Side-chain substitutions in a minibinder directed at TrmO

The binder covered a patch of β-strands and adjoining loops on TrmO, a tRNA (N6-threonylcarbamoyladenosine(37)-N6)-methyltransferase from Alphaproteobacteria. All structures and binding changes described here were computational predictions rather than experimental observations.

Target sequence: MDDQSDTTKEPDPDSDSDGGAVAPSDFGIRPGERVHPLPAVTDAGLHFIGRLRTPWTERAGCPKNGRESEAVCTVELDPAFVPALDGLEGTTHLWLLYWMDRAPRELLVQVPRQYGKGRGTFALRSPARPNPIAMSAVRLLGIEGNLLTVIGLDCLDGTPLLDIKPYFASTDCHPEAVVGWHRERREYFVK

Starting binder, 63 residues: RPDFLRFDRPEDEEIFEQAFRTLLRAARGLSPEDYEDFDENDPEVQELMRRFYRSFRRNYLGR

Backbone model:
């Protein structure tokens, strides 16, 4: 089981690339990483429906795993969308989808600092990806007006909110699931 | 202390208090880390607490 597998962190520092301002646009590209430039014209737009309020104002202070956080946070929904909350009475868990607006978007292969082996962005949960959508399953504590209080977030205060969905244990829970490279990483660090 | 608050377990009461204070900061436009000073006897605060407690019962306590 994993557990508190050592706080192995996928290295995705919020760009506090201080390097004394010697960090040009290619800062953060390490040997073995691969990039693909995105076109300026996009296929679709997004509407942020609110923002997340958390106690973390700097990336270093964020929990590495929201599931282990006990901090109470708030979903601040734009009031225009409040009618869309109808029906959440009695719901205990939500999926929150949010936008990691500071993450780099052009990496297709990333190399974690602590492990060194490159992996495709889609094999990772890193916020560095073409559409930096993050998702967390959170515990809903309550709703008042346009505010929802939750436990389970790990993001910076002010992170834009994309969507809210109820968590359906019958369809969303796969306790047998395996991520292939997790075994490899575990063996690397343990052995 | 309000008589409408009922908790079977002390940890539920602690979670409620944290959740309510967090809600109140957000409702007042404060950051989660801002200092907040509020009057627990303020009728608006008590009415907000009563409404939030009903939601907390249904969404967290399962009642």
């Amino acid at each position: 089981m994993d557990d508190q597998s050592d706080t192995t962190k996928e290295p995705d520092p919020d760009s506090d690339s201080d390097g004394g301002a010697v960090a040009p646009s290619d800062f953060g590209i390490r040997p073995g990483e691969r990039v693909h430039p995105l076109p300026a014209v996009t296929d679709a737009g997004l509407h942020f429906i609110g923002r997340l309020r958390t106690p973390w104002t700097e990336r270093a202070g964020c929990p590495k795993n929201g599931r282990e956080s006990e901090a109470v946070c708030t979903v601040e929904l734009d009031p225009a969308f409040v009618p869309a909350l109808d029906g959440l009475e009695g719901t205990t868990h939500l999926w929150l989808l949010y936008w990691m607006d500071r993450a780099p978007r052009e990496l297709l292969v990333q190399v974690p600092r602590q492990y060194g082996k490159g992996r495709g962005t889609f094999a990772l949960r890193s916020p560095a990806r073409p559409n930096p959508i993050a998702m967390s399953a959170v515990r809903l504590l309550g709703i008042e007006g346009n505010l929802l209080t939750v436990i389970g977030l790990d993001c910076l205060d002010g992170t834009p909110l994309l969507d809210i969905k109820p968590y359906f244990a019958s369809t969303d829970c796969h306790p047998e699931a395996v991520v292939g490279w997790h075994r490899e990483r575990r063996e690397y660090f343990v052995k | 202390r309000p008589d409408f608050l009922r908790f079977d377990r002390p940890e539920d009461e602690e979670i409620f208090e944290q959740a309510f204070r967090t809600l109140l900061r957000a409702a007042r436009g404060l950051s989660p880390e801002d200092y907040e000073d509020f009057d627990e006897n303020d009728p608006e605060v008590q009415e907000l607490m009563r409404r939030f407690y009903r939601s907390f019962r249904r969404n967290y306590l399962g009642r």

The binder's first helix lay against target V72, L141 and L147, and the following loop reached target R53 and T54. Its second helix crossed the target strand from R139 to E144 and met the loop from L88 to T91. Each candidate carried two binder swaps and was compared with the running best, initially the starting design.

1. Swapping S to Q at position 31 and S to Y at position 55 was computed to be strongly unfavorable. Loop residue 31 kept its hydrogen bond to target R53. In the second helix, tyrosine lost serine's bond to the target I143 backbone, while binder N59 exchanged its bonds to target L88 and R139 for one to G90. The ring may have been too bulky for this close approach.

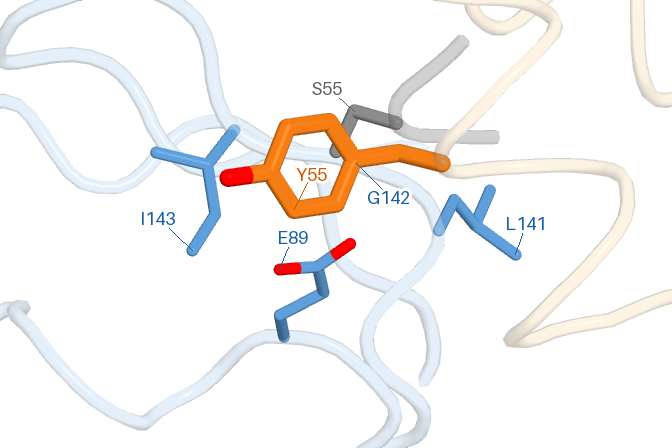
S to Y at position 55 beside target E89, L141, G142 and I143, with the old side chain gray, the new orange and target residues blue. Only one of the repeated predictions is pictured each time, with dashes for its possible hydrogen bonds; the text follows the consensus of the predictions, so the two can differ.

2. A to M at position 19, with R to G at position 58, was also predicted to be very unfavorable. Methionine extended from the first helix to target G142 and T149, but binder A26 lost its packing. Glycine bonded to the target G90 backbone, gave up the salt bridge to target E89 and may have destabilized the second helix.

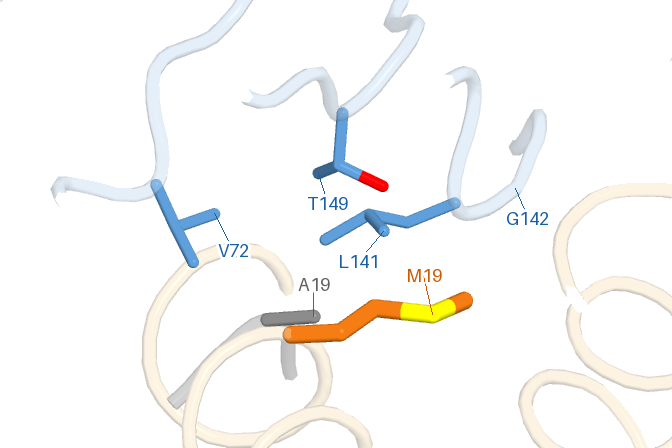
A to M at position 19, with target V72, L141, G142 and T149.

3. The candidate combining S to Y at position 31 and S to L at position 55 was computed to be highly unfavorable. Both serines had formed hydrogen bonds with the target, and leucine's side chain cannot form one. No reliable binding pose emerged, so the cause remained uncertain.

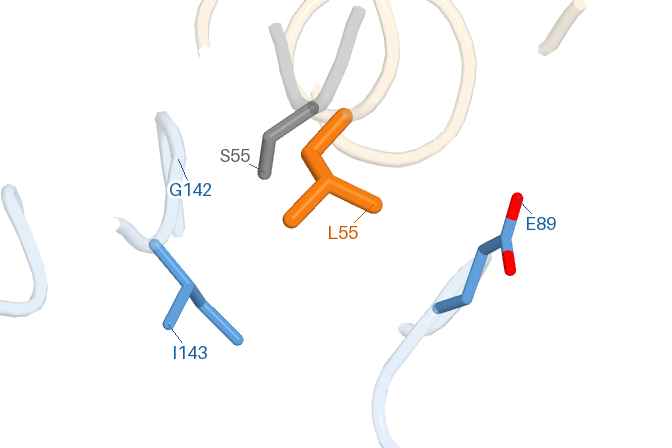
S to L at position 55, with target E89, G142 and I143.

4. A large unfavorable change was computed for A to N at position 19 with N to Y at position 59. Binder N19 gained a hydrogen bond to target T149. In the second helix, N59 had bonded to the backbone of target L88 and T91 and, through its own backbone, to R139. Tyrosine offered only packing, probably a poor substitute for that network.

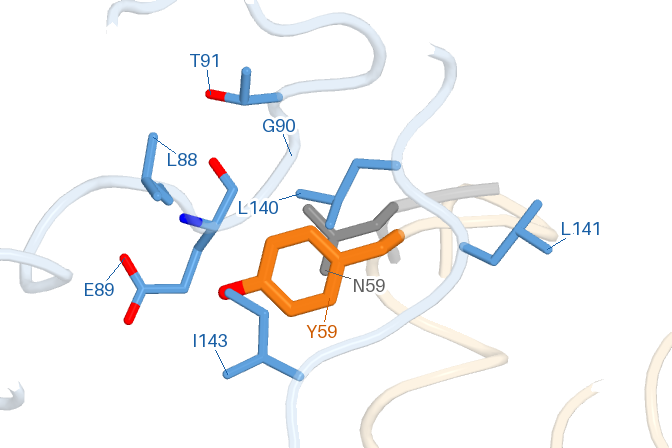
N to Y at position 59, with target L88 to T91, L140, L141 and I143.

5. P to Y at position 32 and N to L at position 59 were together computed to be strongly unfavorable. The loop tyrosine added hydrogen bonds to the backbone of target R53 and V72. Leucine packed broadly but lost the bonds to target L88 and T91, suggesting that a similar size could not replace the amide.

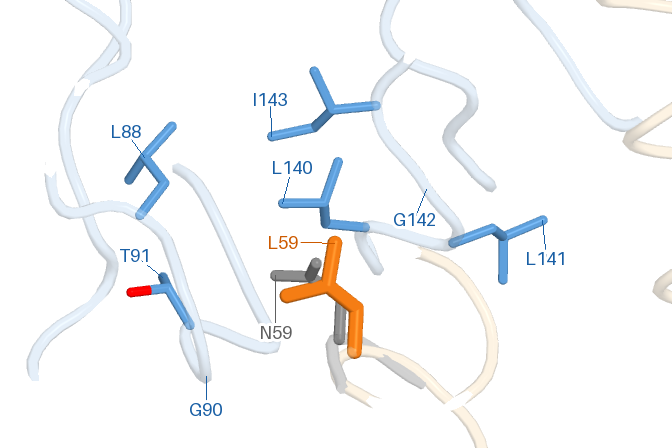
N to L at position 59, with target L88, G90, T91 and L140 to I143.

6. Swapping P to R at position 2 and T to A at position 22 was computed to be neutral. Position 2 made no lasting target contact in either form. In the first helix, alanine kept target V72 and lost C73, a contact that appeared dispensable. Neither swap was retained.

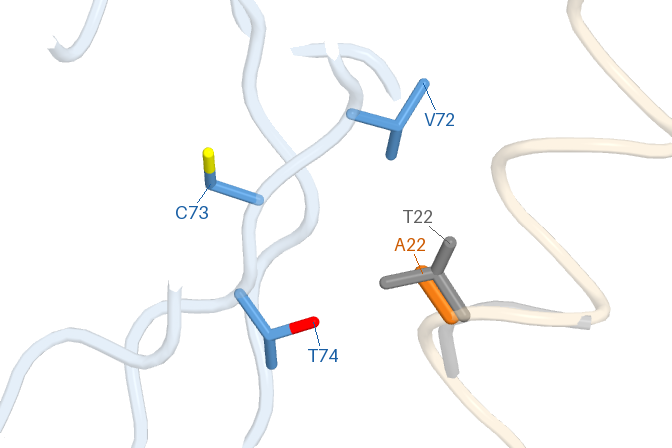
T to A at position 22, with target V72, C73 and T74.

7. Q to Y at position 18, with Y to F at position 60, left predicted binding essentially unchanged and was not adopted. Where glutamine had only grazed the target, Y18 packed against A71 and V72 and bonded to the V72 backbone. Binder F60 preserved the contacts with target R139 and L141, so the hydroxyl seemed unnecessary.

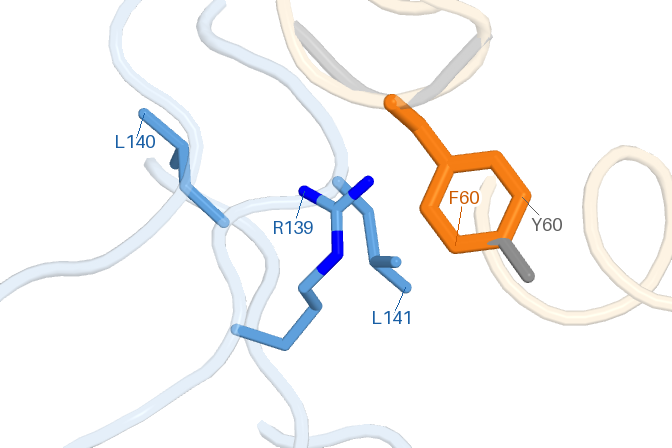
Y to F at position 60, with target R139, L140 and L141.

8. The pairing of T to H at position 22 and Y to W at position 60 was computed to be unfavorable. Histidine traded packing against target C73 for a hydrogen bond to the V72 backbone, and tryptophan kept tyrosine's partners. These contacts did not readily explain the decline.

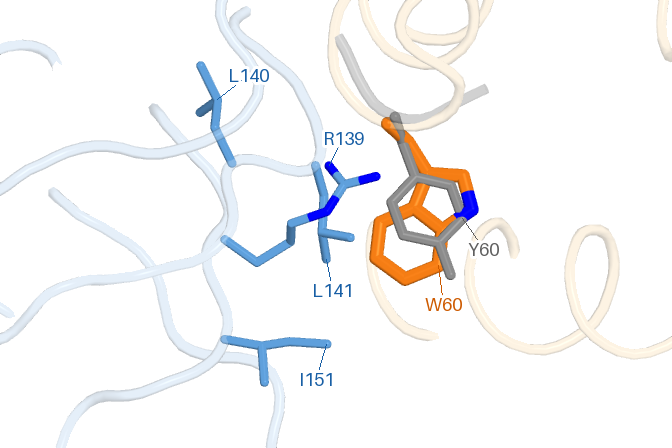
Y to W at position 60, with target R139, L140, L141 and I151.

9. For A to L at position 19 with L to H at position 48, the prediction was very unfavorable. The original residues had rested against target L141 and E144, respectively, but the candidate could not be placed reliably. Every larger residue at position 19 had accompanied a steep decline, hinting at limited room, although none was tested alone.

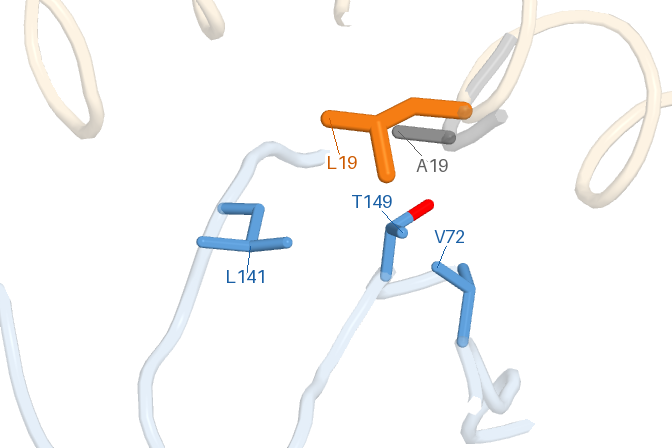
A to L at position 19, with target V72, L141 and T149.

10. N to V at position 59 and Y to H at position 60 were computed to be unfavorable. Both new residues touched target L141, but the hydrogen bonds to target L88, T91 and R139 disappeared, as did the salt bridge from binder R58. Valine's lack of an amide plausibly loosened this end of the helix.

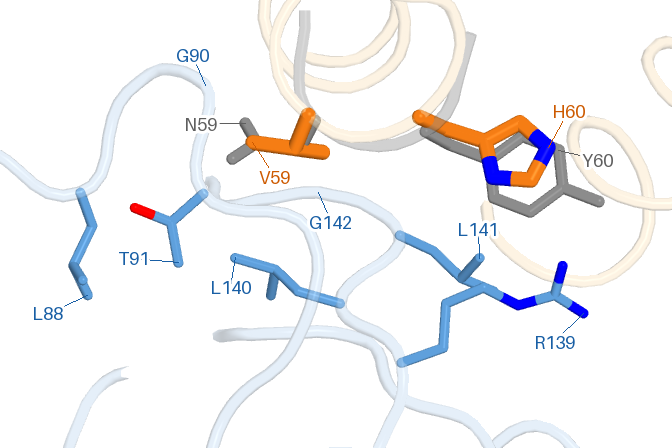
N to V at position 59 and Y to H at position 60, with target L88, G90, T91 and R139 to G142.

11. Swapping E to N at position 33 and F to Y at position 38 was computed to be favorable. Glutamate had only brushed target P55 and T57, whereas asparagine packed against P55 and bonded to its backbone. An amide can donate a hydrogen bond that a carboxylate cannot, which may explain the gain. Position 38, also in the loop, made no stable target contact but could have contributed indirectly. This candidate became the running best.

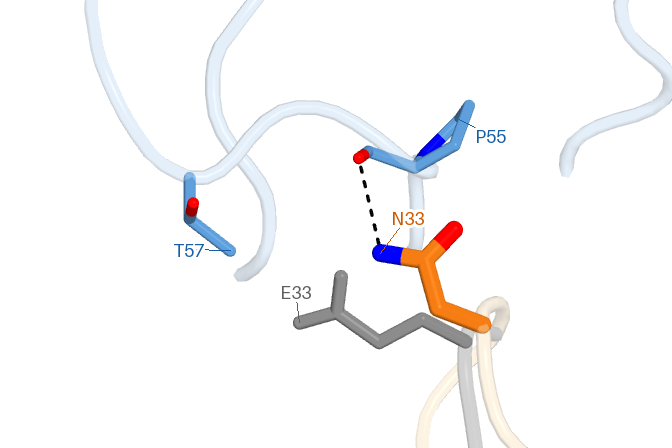
E to N at position 33, with target P55 and T57.

12. P to F at position 32 with N to A at position 33 was computed to make little difference, and the running best stood. Alanine lost the hold on target P55, while phenylalanine left target D157 and reached P55 and V72. The ring's packing may have offset the missing hydrogen bond.

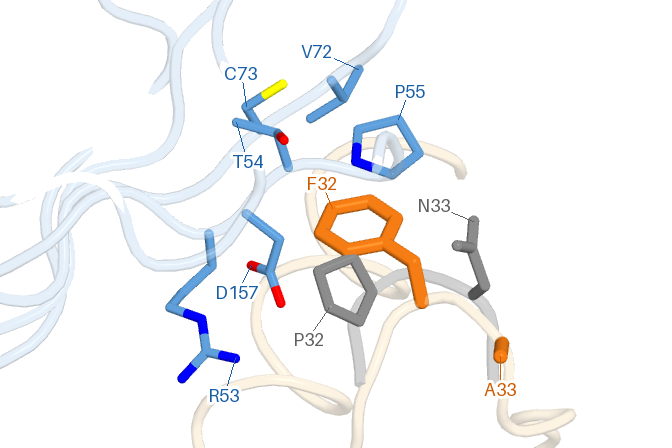
P to F at position 32 and N to A at position 33, with target R53 to P55, V72, C73 and D157.

13. A neutral result was predicted for T to A at position 22 with Y to H at position 60, and neither was kept. Alanine scarcely reached target V72. Histidine retained target L141 but lost R139, and binder R58 lost its salt bridge. This tolerance pointed to the position 59 swap as the likelier liability in candidate 10.

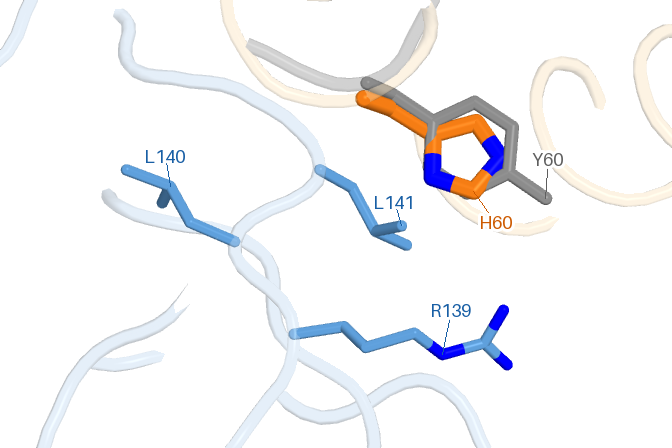
Y to H at position 60, with target R139, L140 and L141.

14. I to L at position 15 and A to M at position 26 were together computed to be favorable. Both first-helix positions kept their partners, with leucine adding target I151 and methionine adding target R53. This wider nonpolar reach across the strands apparently outweighed packing lost by binder A19, T22 and L23. Both swaps joined the running best.

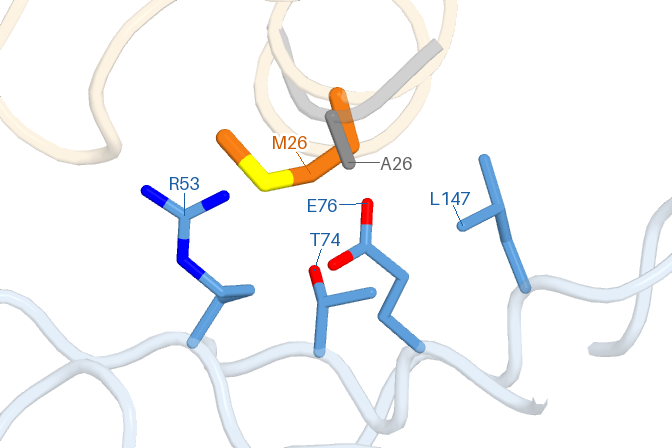
A to M at position 26, with target R53, T74, E76 and L147.

15. The candidate carrying F to R at position 52 and R to W at position 58 was computed to be highly unfavorable. Arginine formed a salt bridge with target E144 and bonded to the I143 backbone, but abandoned phenylalanine's packing against G142 and T149. Tryptophan touched target E89 and G90 without a salt bridge. Since candidate 13 had tolerated losing that bridge, the missing phenylalanine was a plausible cause.

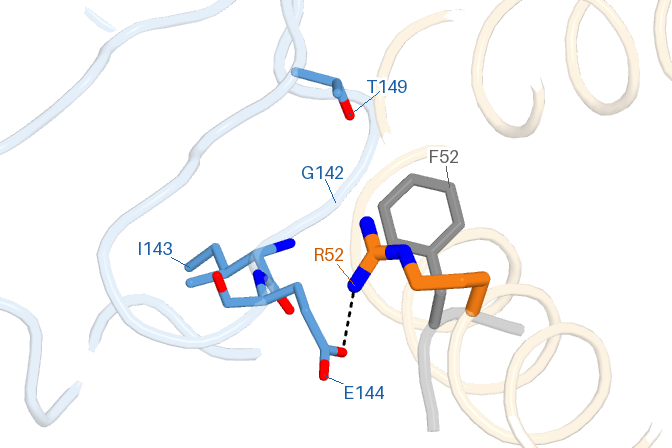
F to R at position 52, with target G142, I143, E144 and T149.

16. S to L at position 55 with N to H at position 59 gave a strongly unfavorable prediction. Leucine lost the hydrogen bond to the target I143 backbone, and histidine kept the bond to target T91 but not those to L88 and R139. The larger side chains probably fitted poorly so near the target backbone.

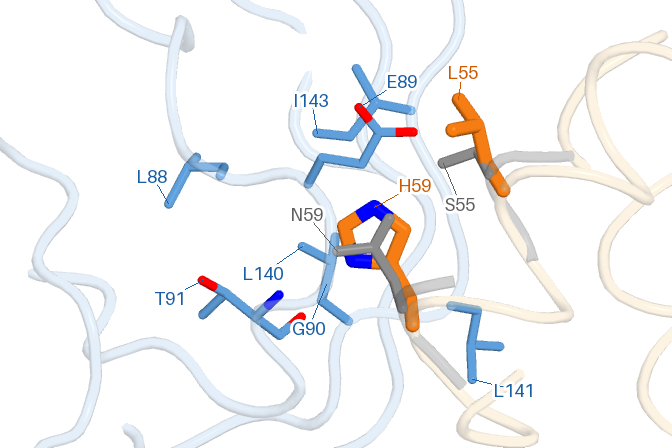
N to H at position 59 and S to L at position 55, with target L88 to T91, L140, L141 and I143.

Candidate 14 was the best design overall, differing from the start by L15, M26, N33 and Y38. Its interface was modelled with confidence, and it was predicted to bind better than the starting design.

Final sequence: RPDFLRFDRPEDEELFEQAFRTLLRMARGLSPNDYEDYDENDPEVQELMRRFYRSFRRNYLGR

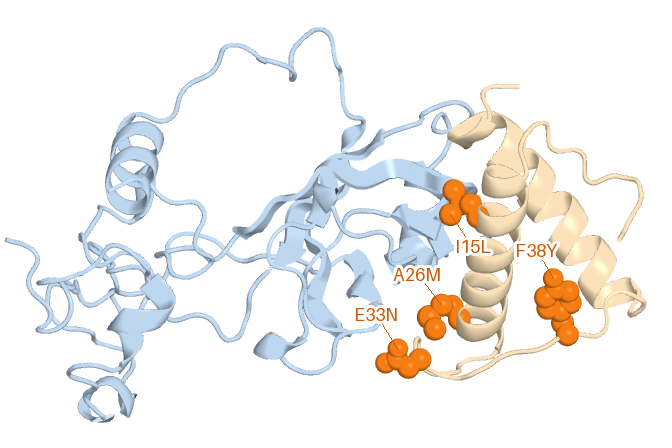
The final complex, with the target pale blue, the binder pale orange and side chains that differ from the start as orange spheres.

Because swaps came in pairs, the preferences of single positions remained inferences. The predictions favored small polar side chains at binder S55 and N59, bonded to the target backbone, alongside aromatic packing from binder F52 and F56 over target L141, G142 and T149. They also favored nonpolar reach from binder L15 and M26, and an amide at position 33 beside target P55. Position 22 tolerated alanine, and position 60 phenylalanine or histidine. The changes to avoid, on these predictions, were enlarging binder A19 or S55, replacing N59 and placing a charge at position 52, even where new contacts appeared.